This site on a winged helix-turn-helix transcriptional regulator from a Verrucomicrobiota bacterium poses a problem of mixed chemistry. Nonpolar side chains on its strands lie beside basic ones, while a nearby helix and loop present acidic groups and exposed backbone. A binder has to cover the nonpolar surface while finding partners for the polar groups that it shields from water.

Target sequence: MNLLLNSDLTTRGLPKPTDPSSGCDLGCKEKLFGNLADRARLRILETLCEGAKTVEQVATATGLTLASVSVELERLVDCGCVRPKRTLHSLFYLLNTPRFLELEAVADEFLAASFKAPEMPRYD

Starting design, a 94-residue helical minibinder: LDEAILKFFALIQELAKEIGNPRLSAKFQEEILDIIIEAEEDEEDDEDLEKIEKRFEKIVEEFLSHPEVKDFEEFREGIREGAKELIEAIKKRR

Here is the predicted structure of the unmutated complex.
Amino acid sequence: MNLLLNSDLTTRGLPKPTDPSSGCDLGCKEKLFGNLADRARLRILETLCEGAKTVEQVATATGLTLASVSVELERLVDCGCVRPKRTLHSLFYLLNTPRFLELEAVADEFLAASFKAPEMPRYD
Amino acid sequence: LDEAILKFFALIQELAKEIGNPRLSAKFQEEILDIIIEAEEDEEDDEDLEKIEKRFEKIVEEFLSHPEVKDFEEFREGIREGAKELIEAIKKRR
């Protein structure tokens, strides 16, 4: 064991030895991808890319029931993907981060046909 | 007011789809909604309403000046008309 002094090492340009970002990164990524691994939630998020919508508007756009949309929106709010904003008489939902559109674009590139992934035939 | 908001957002979302960029206006809609929420929380005197109207008009003009919007005159006309109706609805709540 090295018994050298705890001299005042300045670590301002460097990560702190006791706070590596690895643990939070993996847990946060796991929660994000786990929340996105649901067809209904993905459809809701994609409709919100167009802008602010009420529960009724989301239900109409997705074809899901109001009850189902309400439950899924609450889950998306709890995980931080969606923000609610309330006027005096209405509750609107919006995507919490503009970066979500970029995430979908990257996913599309990953799944592109040049990859020839074993997925369902999209041509019929 | 709420009906006017719903109508305006639906119009914007449909127009953005028609020009092939359905995501174009999401930030604009959020900015509009923030103004409306602030208008509902502030005291409603003439000076406050004028500041809200001025901020609203600024946000509309910034959006209409966006390179992806400025060349679509029908879209721009639709936004101007909808914005006019919405600001009148905000003023009418007084």

Every structure and binding outcome here comes from computation, and none from measurement. Each candidate is compared with the template, the best design up to that point. Target residues are marked as such, and all others belong to the binder.

## Candidate 1

A10D+K70R alters Ala10 in helix 1 and Lys70 in a loop, neither in steady contact with the target. Predicted binding is essentially unchanged. The new residues also stay clear of the target, which probably explains the tolerance.

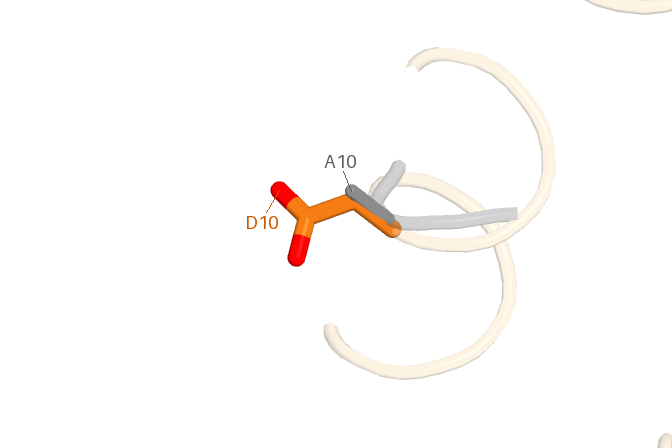
A10D, with no target residue near enough to draw; close-ups show old side chains in gray, new ones in orange and target residues in blue. Dashes in these pictures mark polar contacts in a single prediction; the text counts only contacts that most of the models share.

## Candidate 2

In Q13R+P22R, Gln13 of helix 1 starts against target Glu50, hydrogen bonded to target Lys53 and the Ala52 backbone. Pro22 in helix 2 grazes target Cys49 and Glu50. The pair is predicted to leave binding about where it was. Arg22 makes fuller contact, while Arg13 keeps the backbone bond but trades the one to target Lys53 for an approach between like charges. Gain and cost may cancel.

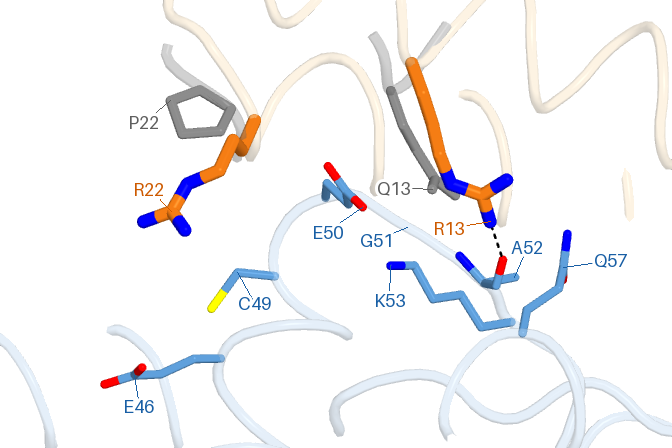
Q13R+P22R near target Cys49, Glu50, Ala52 and Lys53.

## Candidate 3

K17A+I37V+E40Q+R93E replaces Lys17, which forms a salt bridge with target Glu50, and Ile37, which rests on target Lys85 and Arg86. Glu40 lies against target Thr87 and Leu88, bonding to the latter's backbone, and Arg93 in helix 4 brushes that leucine. The changes are predicted to diminish binding. Gln40 keeps its contacts and Glu93 meets target Leu88, but Ala17 loses its bridge, Val37 hardly reaches the target, and Glu30 no longer bridges to target Lys85. Lost charge pairing and thinner packing are plausible causes.

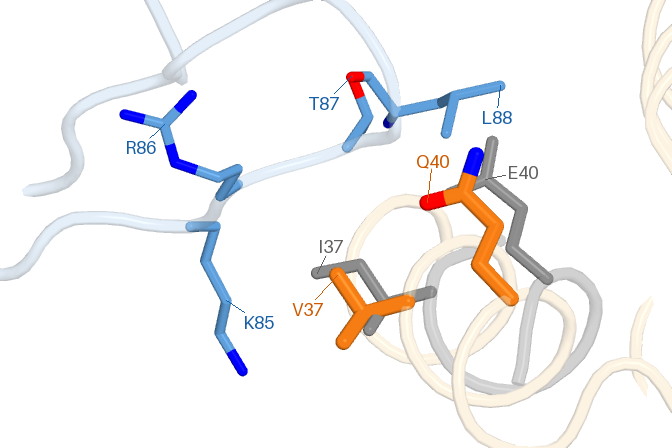
E40Q and I37V beside target Lys85, Arg86, Thr87 and Leu88.

## Candidate 4

R23K+Q29N+L33A+I37T falls entirely on helix 2. Arg23 contacts target Leu101, Gln29 bonds to the backbone of target Glu50 and Ala52, Leu33 covers target Phe92 and Leu94, and Ile37 meets target Lys85 and Arg86. The set is predicted to destabilize the complex severely, and no reliable binding arrangement emerges. Shortening all these side chains probably sacrifices both hydrogen bond reach and nonpolar cover.

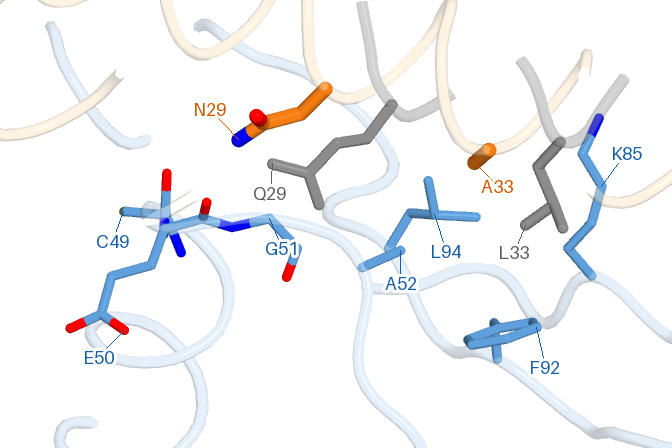
Q29N and L33A with target Glu50, Ala52, Phe92 and Leu94.

## Candidate 5

L33T+D34Y+E40M+R93S exchanges Leu33 over target Phe92 and Leu94, and Asp34, a salt bridge partner of target Lys85. It also replaces Glu40 and Arg93 beside target Leu88. Predicted binding falls sharply, leaving the binder's placement uncertain. Threonine offers less nonpolar surface, tyrosine cannot form the salt bridge, and methionine is a poor hydrogen bond partner, so several losses may combine.

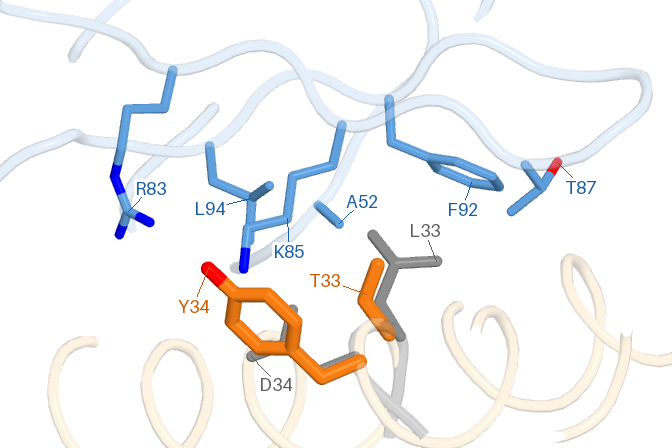
L33T and D34Y, laid onto the template's pose, near target Lys85, Phe92 and Leu94.

## Candidate 6

L6F+E40I changes Leu6, which leans on target Phe92 from helix 1, and Glu40, which bonds to the target Leu88 backbone. Together they are predicted to destabilize the complex. Phe6 retains the old contact and adds target Thr54. Ile40 still sits against the target but cannot supply the hydrogen bond, a loss that may outweigh the extra aromatic contact.

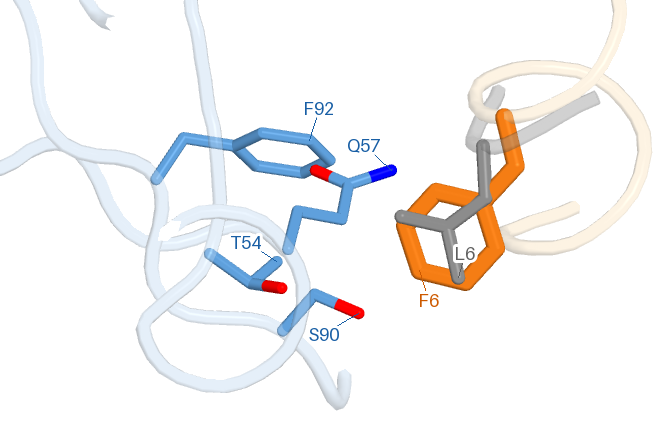
L6F among target Thr54, Gln57, Ser90 and Phe92.

## Candidate 7

R23F+Q29M+D34Y+E40W replaces Arg23 at target Leu101, the backbone-binding Gln29 and Glu40, and Asp34 at target Lys85. This is predicted to diminish binding greatly, with no dependable model of the complex. Bulky, largely nonpolar side chains probably cannot stand in for those hydrogen bonds and that salt bridge.

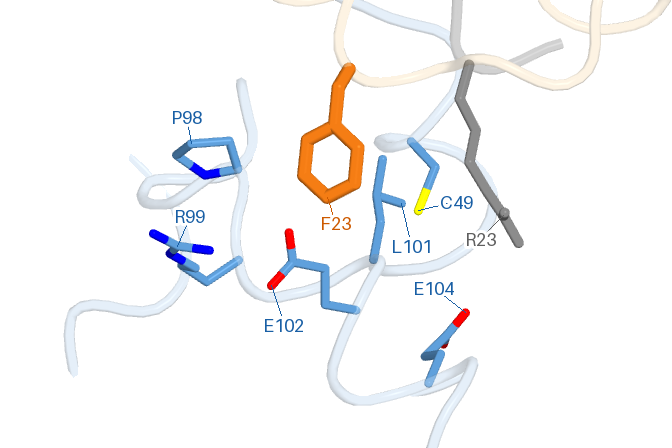
R23F, laid onto the template's pose, near target Pro98, Leu101 and Glu102.

## Candidate 8

L1M+P22R alters the terminal Leu1, which has no steady target contact, and Pro22, at the fringe of target Cys49 and Glu50. The pair is predicted to boost binding and becomes the template. Met1 makes no steady contact in this model, whereas Arg22 settles against both target residues. A long, positive side chain beside an acidic surface is the likelier source of the gain, though P22R is not tested alone and brought no net benefit in candidate 2.

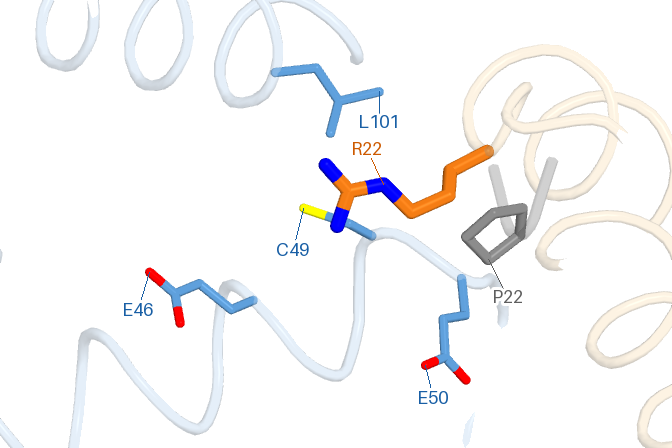
P22R, with the old binder laid onto the new pose, near target Glu46, Cys49, Glu50 and Leu101.

## Candidate 9

D2E+Q13R+E30D+R93N changes Asp2, against target His89, and Gln13, bonded to target Ala52 and Lys53. Glu30 bridges to target Arg83 and Lys85, while Arg93 now has no steady contact. The combination is predicted to stabilize the complex, and all of it is carried forward.

Glu2 shifts to target Ser90, and Asn93 grazes target His89. Arg13 lies along target Glu50 and Lys53, keeping the bond to the target Ala52 backbone. Asp30 preserves its salt bridges and adds a backbone hydrogen bond with target Lys85. These adjustments may improve the fit, but none can be credited individually.

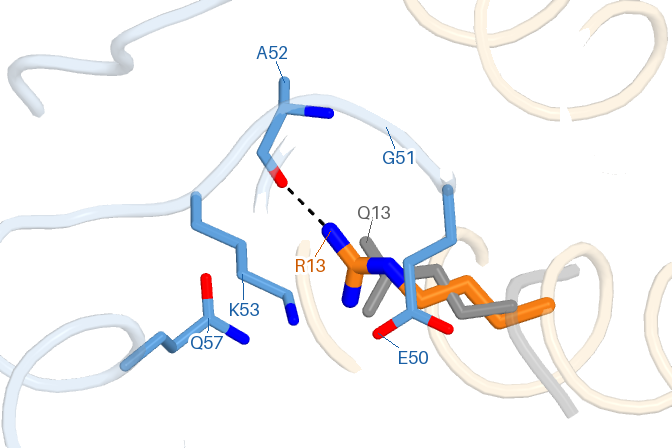
Q13R beside target Glu50, Ala52 and Lys53.

## Candidate 10

R23A+S25R+A26P+E40Q acts on Arg23, now against target Pro98 and Leu101, and Ser25, bonded to the target Glu50 backbone. Ala26 skims target Cys49 through Gly51, and Glu40 meets target Thr87 and Leu88. A large loss of binding is predicted. Ala23 and Arg25 hardly engage the target, and the serine's bond disappears. Arg13 also loses its backbone bond, and Arg22 its contacts. Pro26 reaches target Gly51, but a proline here may distort helix 2.

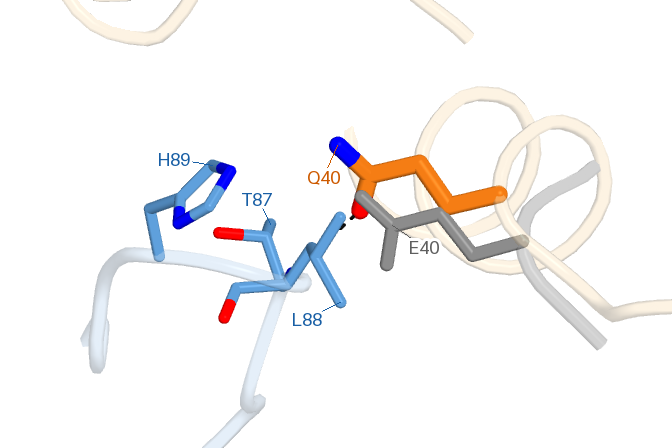
E40Q with target Thr87, Leu88 and His89.

## Candidate 11

L6M+R22I+A26S+I36Q replaces Leu6 on target Phe92, Arg22 and Ala26 near target Cys49 and Glu50, and Ile36 on target Thr87. The changes are predicted to diminish binding. The helix 2 replacements keep similar contacts, but Met6 moves to target Gln57, Ile5 leaves target Phe92, and Glu2 leaves target Ser90. Uncovering the aromatic ring may be the cost, along with removing a positive charge near target Glu50.

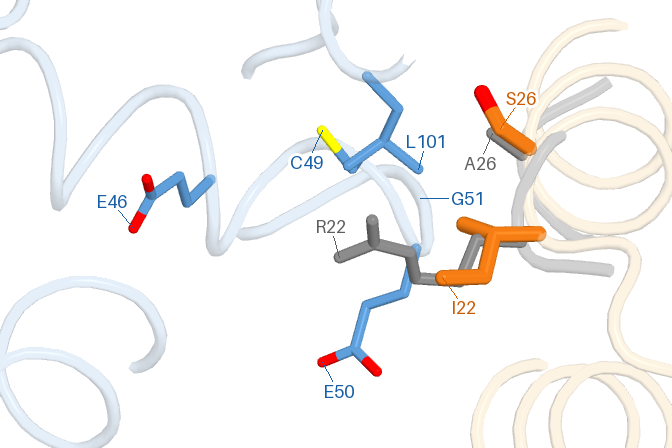
R22I and A26S near target Cys49, Glu50 and Gly51.

## Candidate 12

R22N+L33K+I36P+E40S spans helix 2, from Arg22 at target Cys49 and Glu50, through Leu33 on target Lys85, Phe92 and Leu94, to Ile36 and Glu40 at target Thr87. It is predicted to destabilize the complex drastically, and the binder finds no well-defined position. Lysine would bring positive charge to a nonpolar patch bordered by basic residues, and proline could disrupt the helix.

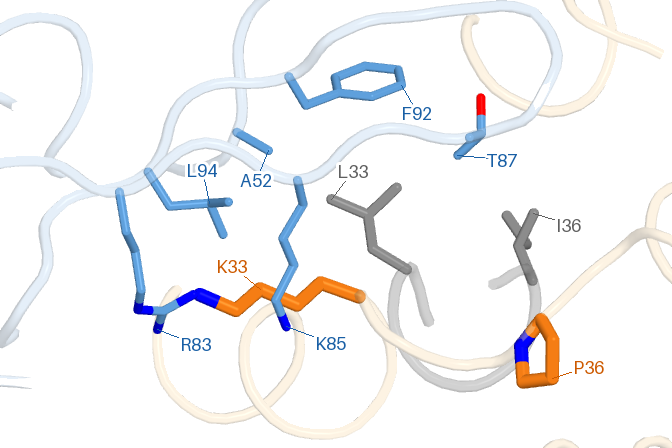
L33K and I36P, laid onto the template's pose, near target Lys85, Thr87, Phe92 and Leu94.

## Candidate 13

E2D+R13G+Q29T+N93Q changes Glu2 at target Ser90 and Asn93 near target His89, along with Arg13 and Gln29, which both bond to the backbone around target Ala52. Predicted binding weakens. Gly13 only brushes target Glu50, and Thr29 keeps the bond to target Ala52 but misses the one to target Glu50. Asp30 also loses its backbone bond. New contacts from Leu6, Ala16 and Lys17 apparently fail to compensate.

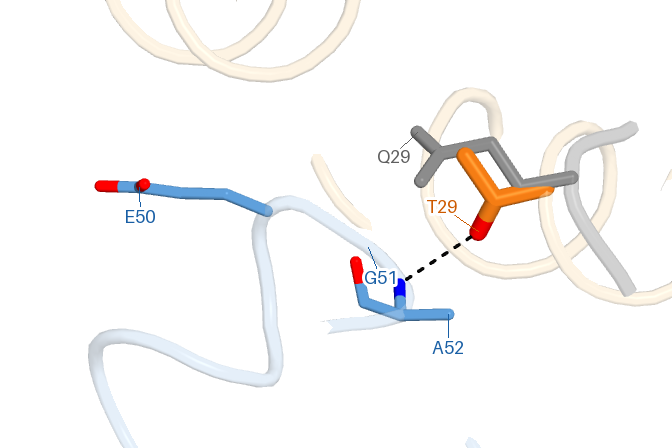
Q29T against target Glu50, Gly51 and Ala52.

## Candidate 14

E2N+I5R concerns the start of helix 1, where Glu2 touches target Ser90 and Ile5 rests on target Phe92. The pair is predicted to diminish binding steeply. Yet Asn2 bonds to target Ser90, and Arg5 bonds to target Thr87 while still meeting the ring. Farther away, Ser25 loses its bond to the target Glu50 backbone. Charge may be unwelcome over the ring, but the contacts do not explain so large a drop.

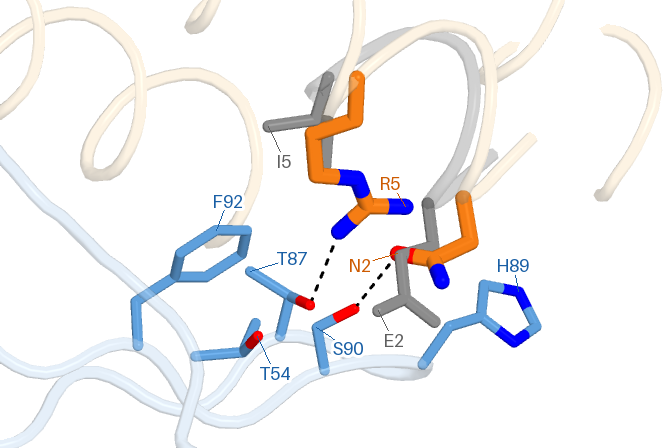
I5R and E2N near target Thr87, His89, Ser90 and Phe92.

## Candidate 15

D30E+E68Q lengthens Asp30, the partner of target Arg83 and Lys85, and neutralizes Glu68 in a loop without steady target contact. The complex is predicted to be about as stable as before, and the template stands. Glu30 retains the salt bridges, although the backbone bond and the contact of Leu33 with target Lys85 disappear. Negative charge seems to matter more here than side chain length.

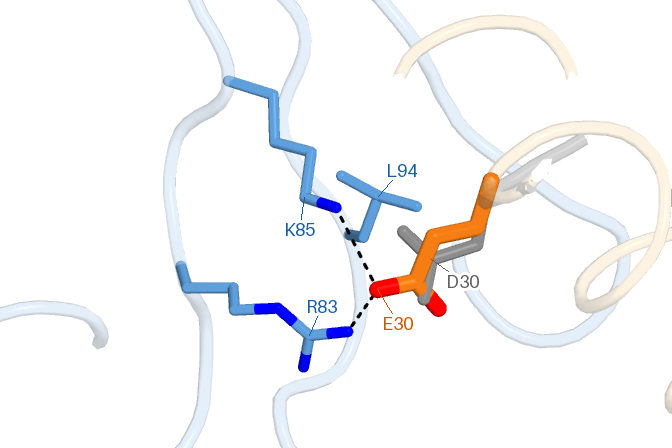
D30E facing target Arg83, Lys85 and Leu94.

## Candidate 16

R13K+L33M swaps Arg13, beside target Glu50 and Lys53, and Leu33, on target Lys85, Phe92 and Leu94. These conservative changes are predicted to destabilize the complex. Lys13 keeps the bond to the target Ala52 backbone but brings its charge close to target Lys53, and Met33 loses target Leu94. Repulsion, incomplete nonpolar cover or both could be responsible.

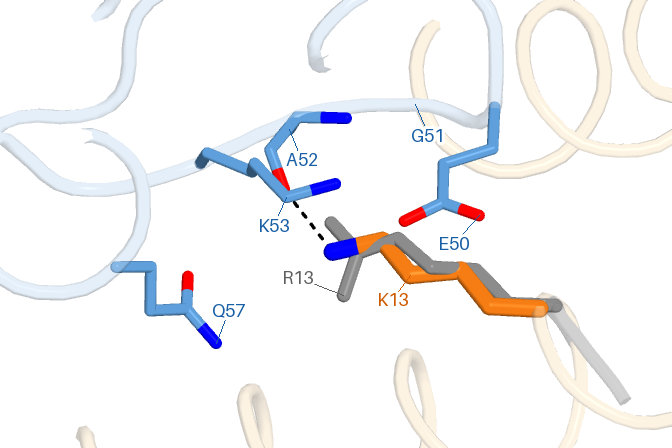
R13K near target Glu50, Gly51, Ala52 and Lys53.

## Candidate 17

R13N+D30Y+I36N+I37G replaces Arg13 at target Ala52, Asp30 at target Arg83 and Lys85, and the isoleucines that cover target Lys85 through Thr87. Predicted binding drops heavily, and no trustworthy complex forms in the model. Tyrosine removes the charge pairing, while asparagine and glycine probably give up packing and weaken helix 2.

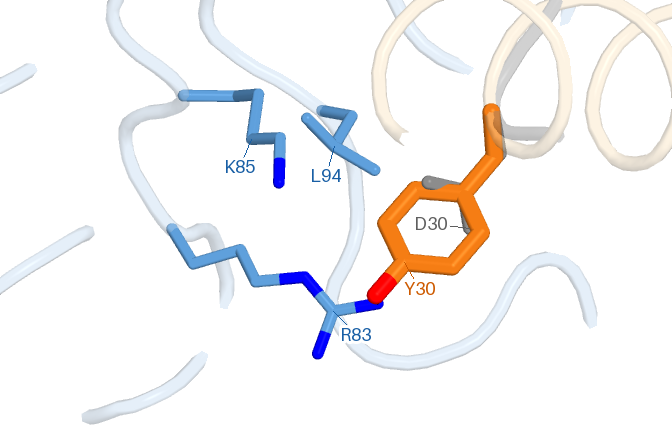
D30Y with target Arg83, Lys85 and Leu94.

## Candidate 18

R23K+S25H changes Arg23, against target Pro98 and Leu101, and Ser25, bonded to the target Glu50 backbone. The pair is predicted to destabilize the complex markedly. Lys23 leaves target Pro98 but gains a salt bridge with target Glu102. His25 makes only glancing contact and no backbone bond, and Arg22 and Gln29 both lose their hold on target Glu50. As in candidate 10, a larger residue at 25 may not fit, though Arg23 changes in both cases.

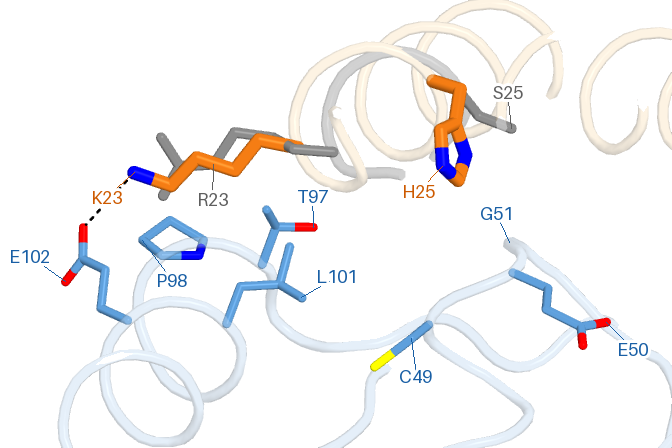
R23K and S25H near target Glu50, Pro98, Leu101 and Glu102.

## Candidate 19

R13K+R23Y+A26T+L33H alters Arg13 and Ala26 near target Glu50, Arg23 on target Pro98 and Leu101, and Leu33 on target Phe92 and Leu94. The set is predicted to diminish binding severely, with no credible docked arrangement. A polar histidine probably suits the nonpolar patch poorly, although the other changes may contribute.

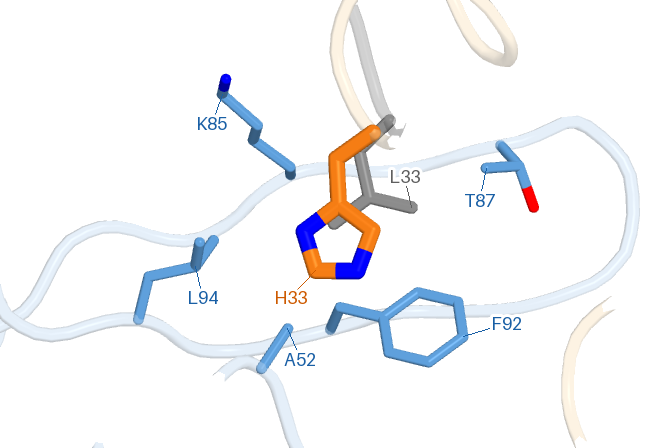
L33H, laid onto the template's pose, near target Lys85, Phe92 and Leu94.

## What this target wants

Candidate 9 is the best design overall, carrying L1M+D2E+Q13R+P22R+E30D+R93N. Its interface is modelled with confidence, and it is predicted to bind better than the starting design.

Final sequence: MEEAILKFFALIRELAKEIGNRRLSAKFQDEILDIIIEAEEDEEDDEDLEKIEKRFEKIVEEFLSHPEVKDFEEFREGIREGAKELIEAIKKNR

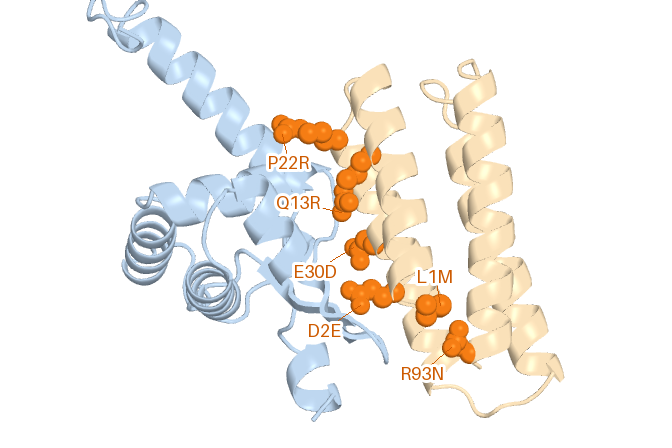
The final complex, with the target in pale blue, the binder in pale orange and side chains that differ from the start as orange spheres.

The predictions favor nonpolar cover for the target's strands: Ile5, Leu6 and Phe9 on target Phe92, Leu33 across target Phe92 and Leu94, and Ile36 and Ile37 along target Lys85 through Thr87. Every candidate that replaces Leu33 fares worse, though each carries other changes too.

Around that patch, they favor acids at 30 and 34 for target Arg83 and Lys85, with either aspartate or glutamate serving at 30. Hydrogen bonds to the target's backbone come from the small Ser25 and longer Gln29 near target Glu50, Arg13 at target Ala52, and Glu40 at target Leu88. Arg22 beside target Glu50 and Arg23 on target Pro98 and Leu101 complete that edge of the interface.

The predictions argue against shrinking the nonpolar residues or making them polar, adding bulk at 25, putting proline inside helix 2, and trading backbone bonds or salt bridges for hydrophobic bulk. A new hydrogen bond or salt bridge at the rim is not expected to pay for loosening the contacts around target Glu50.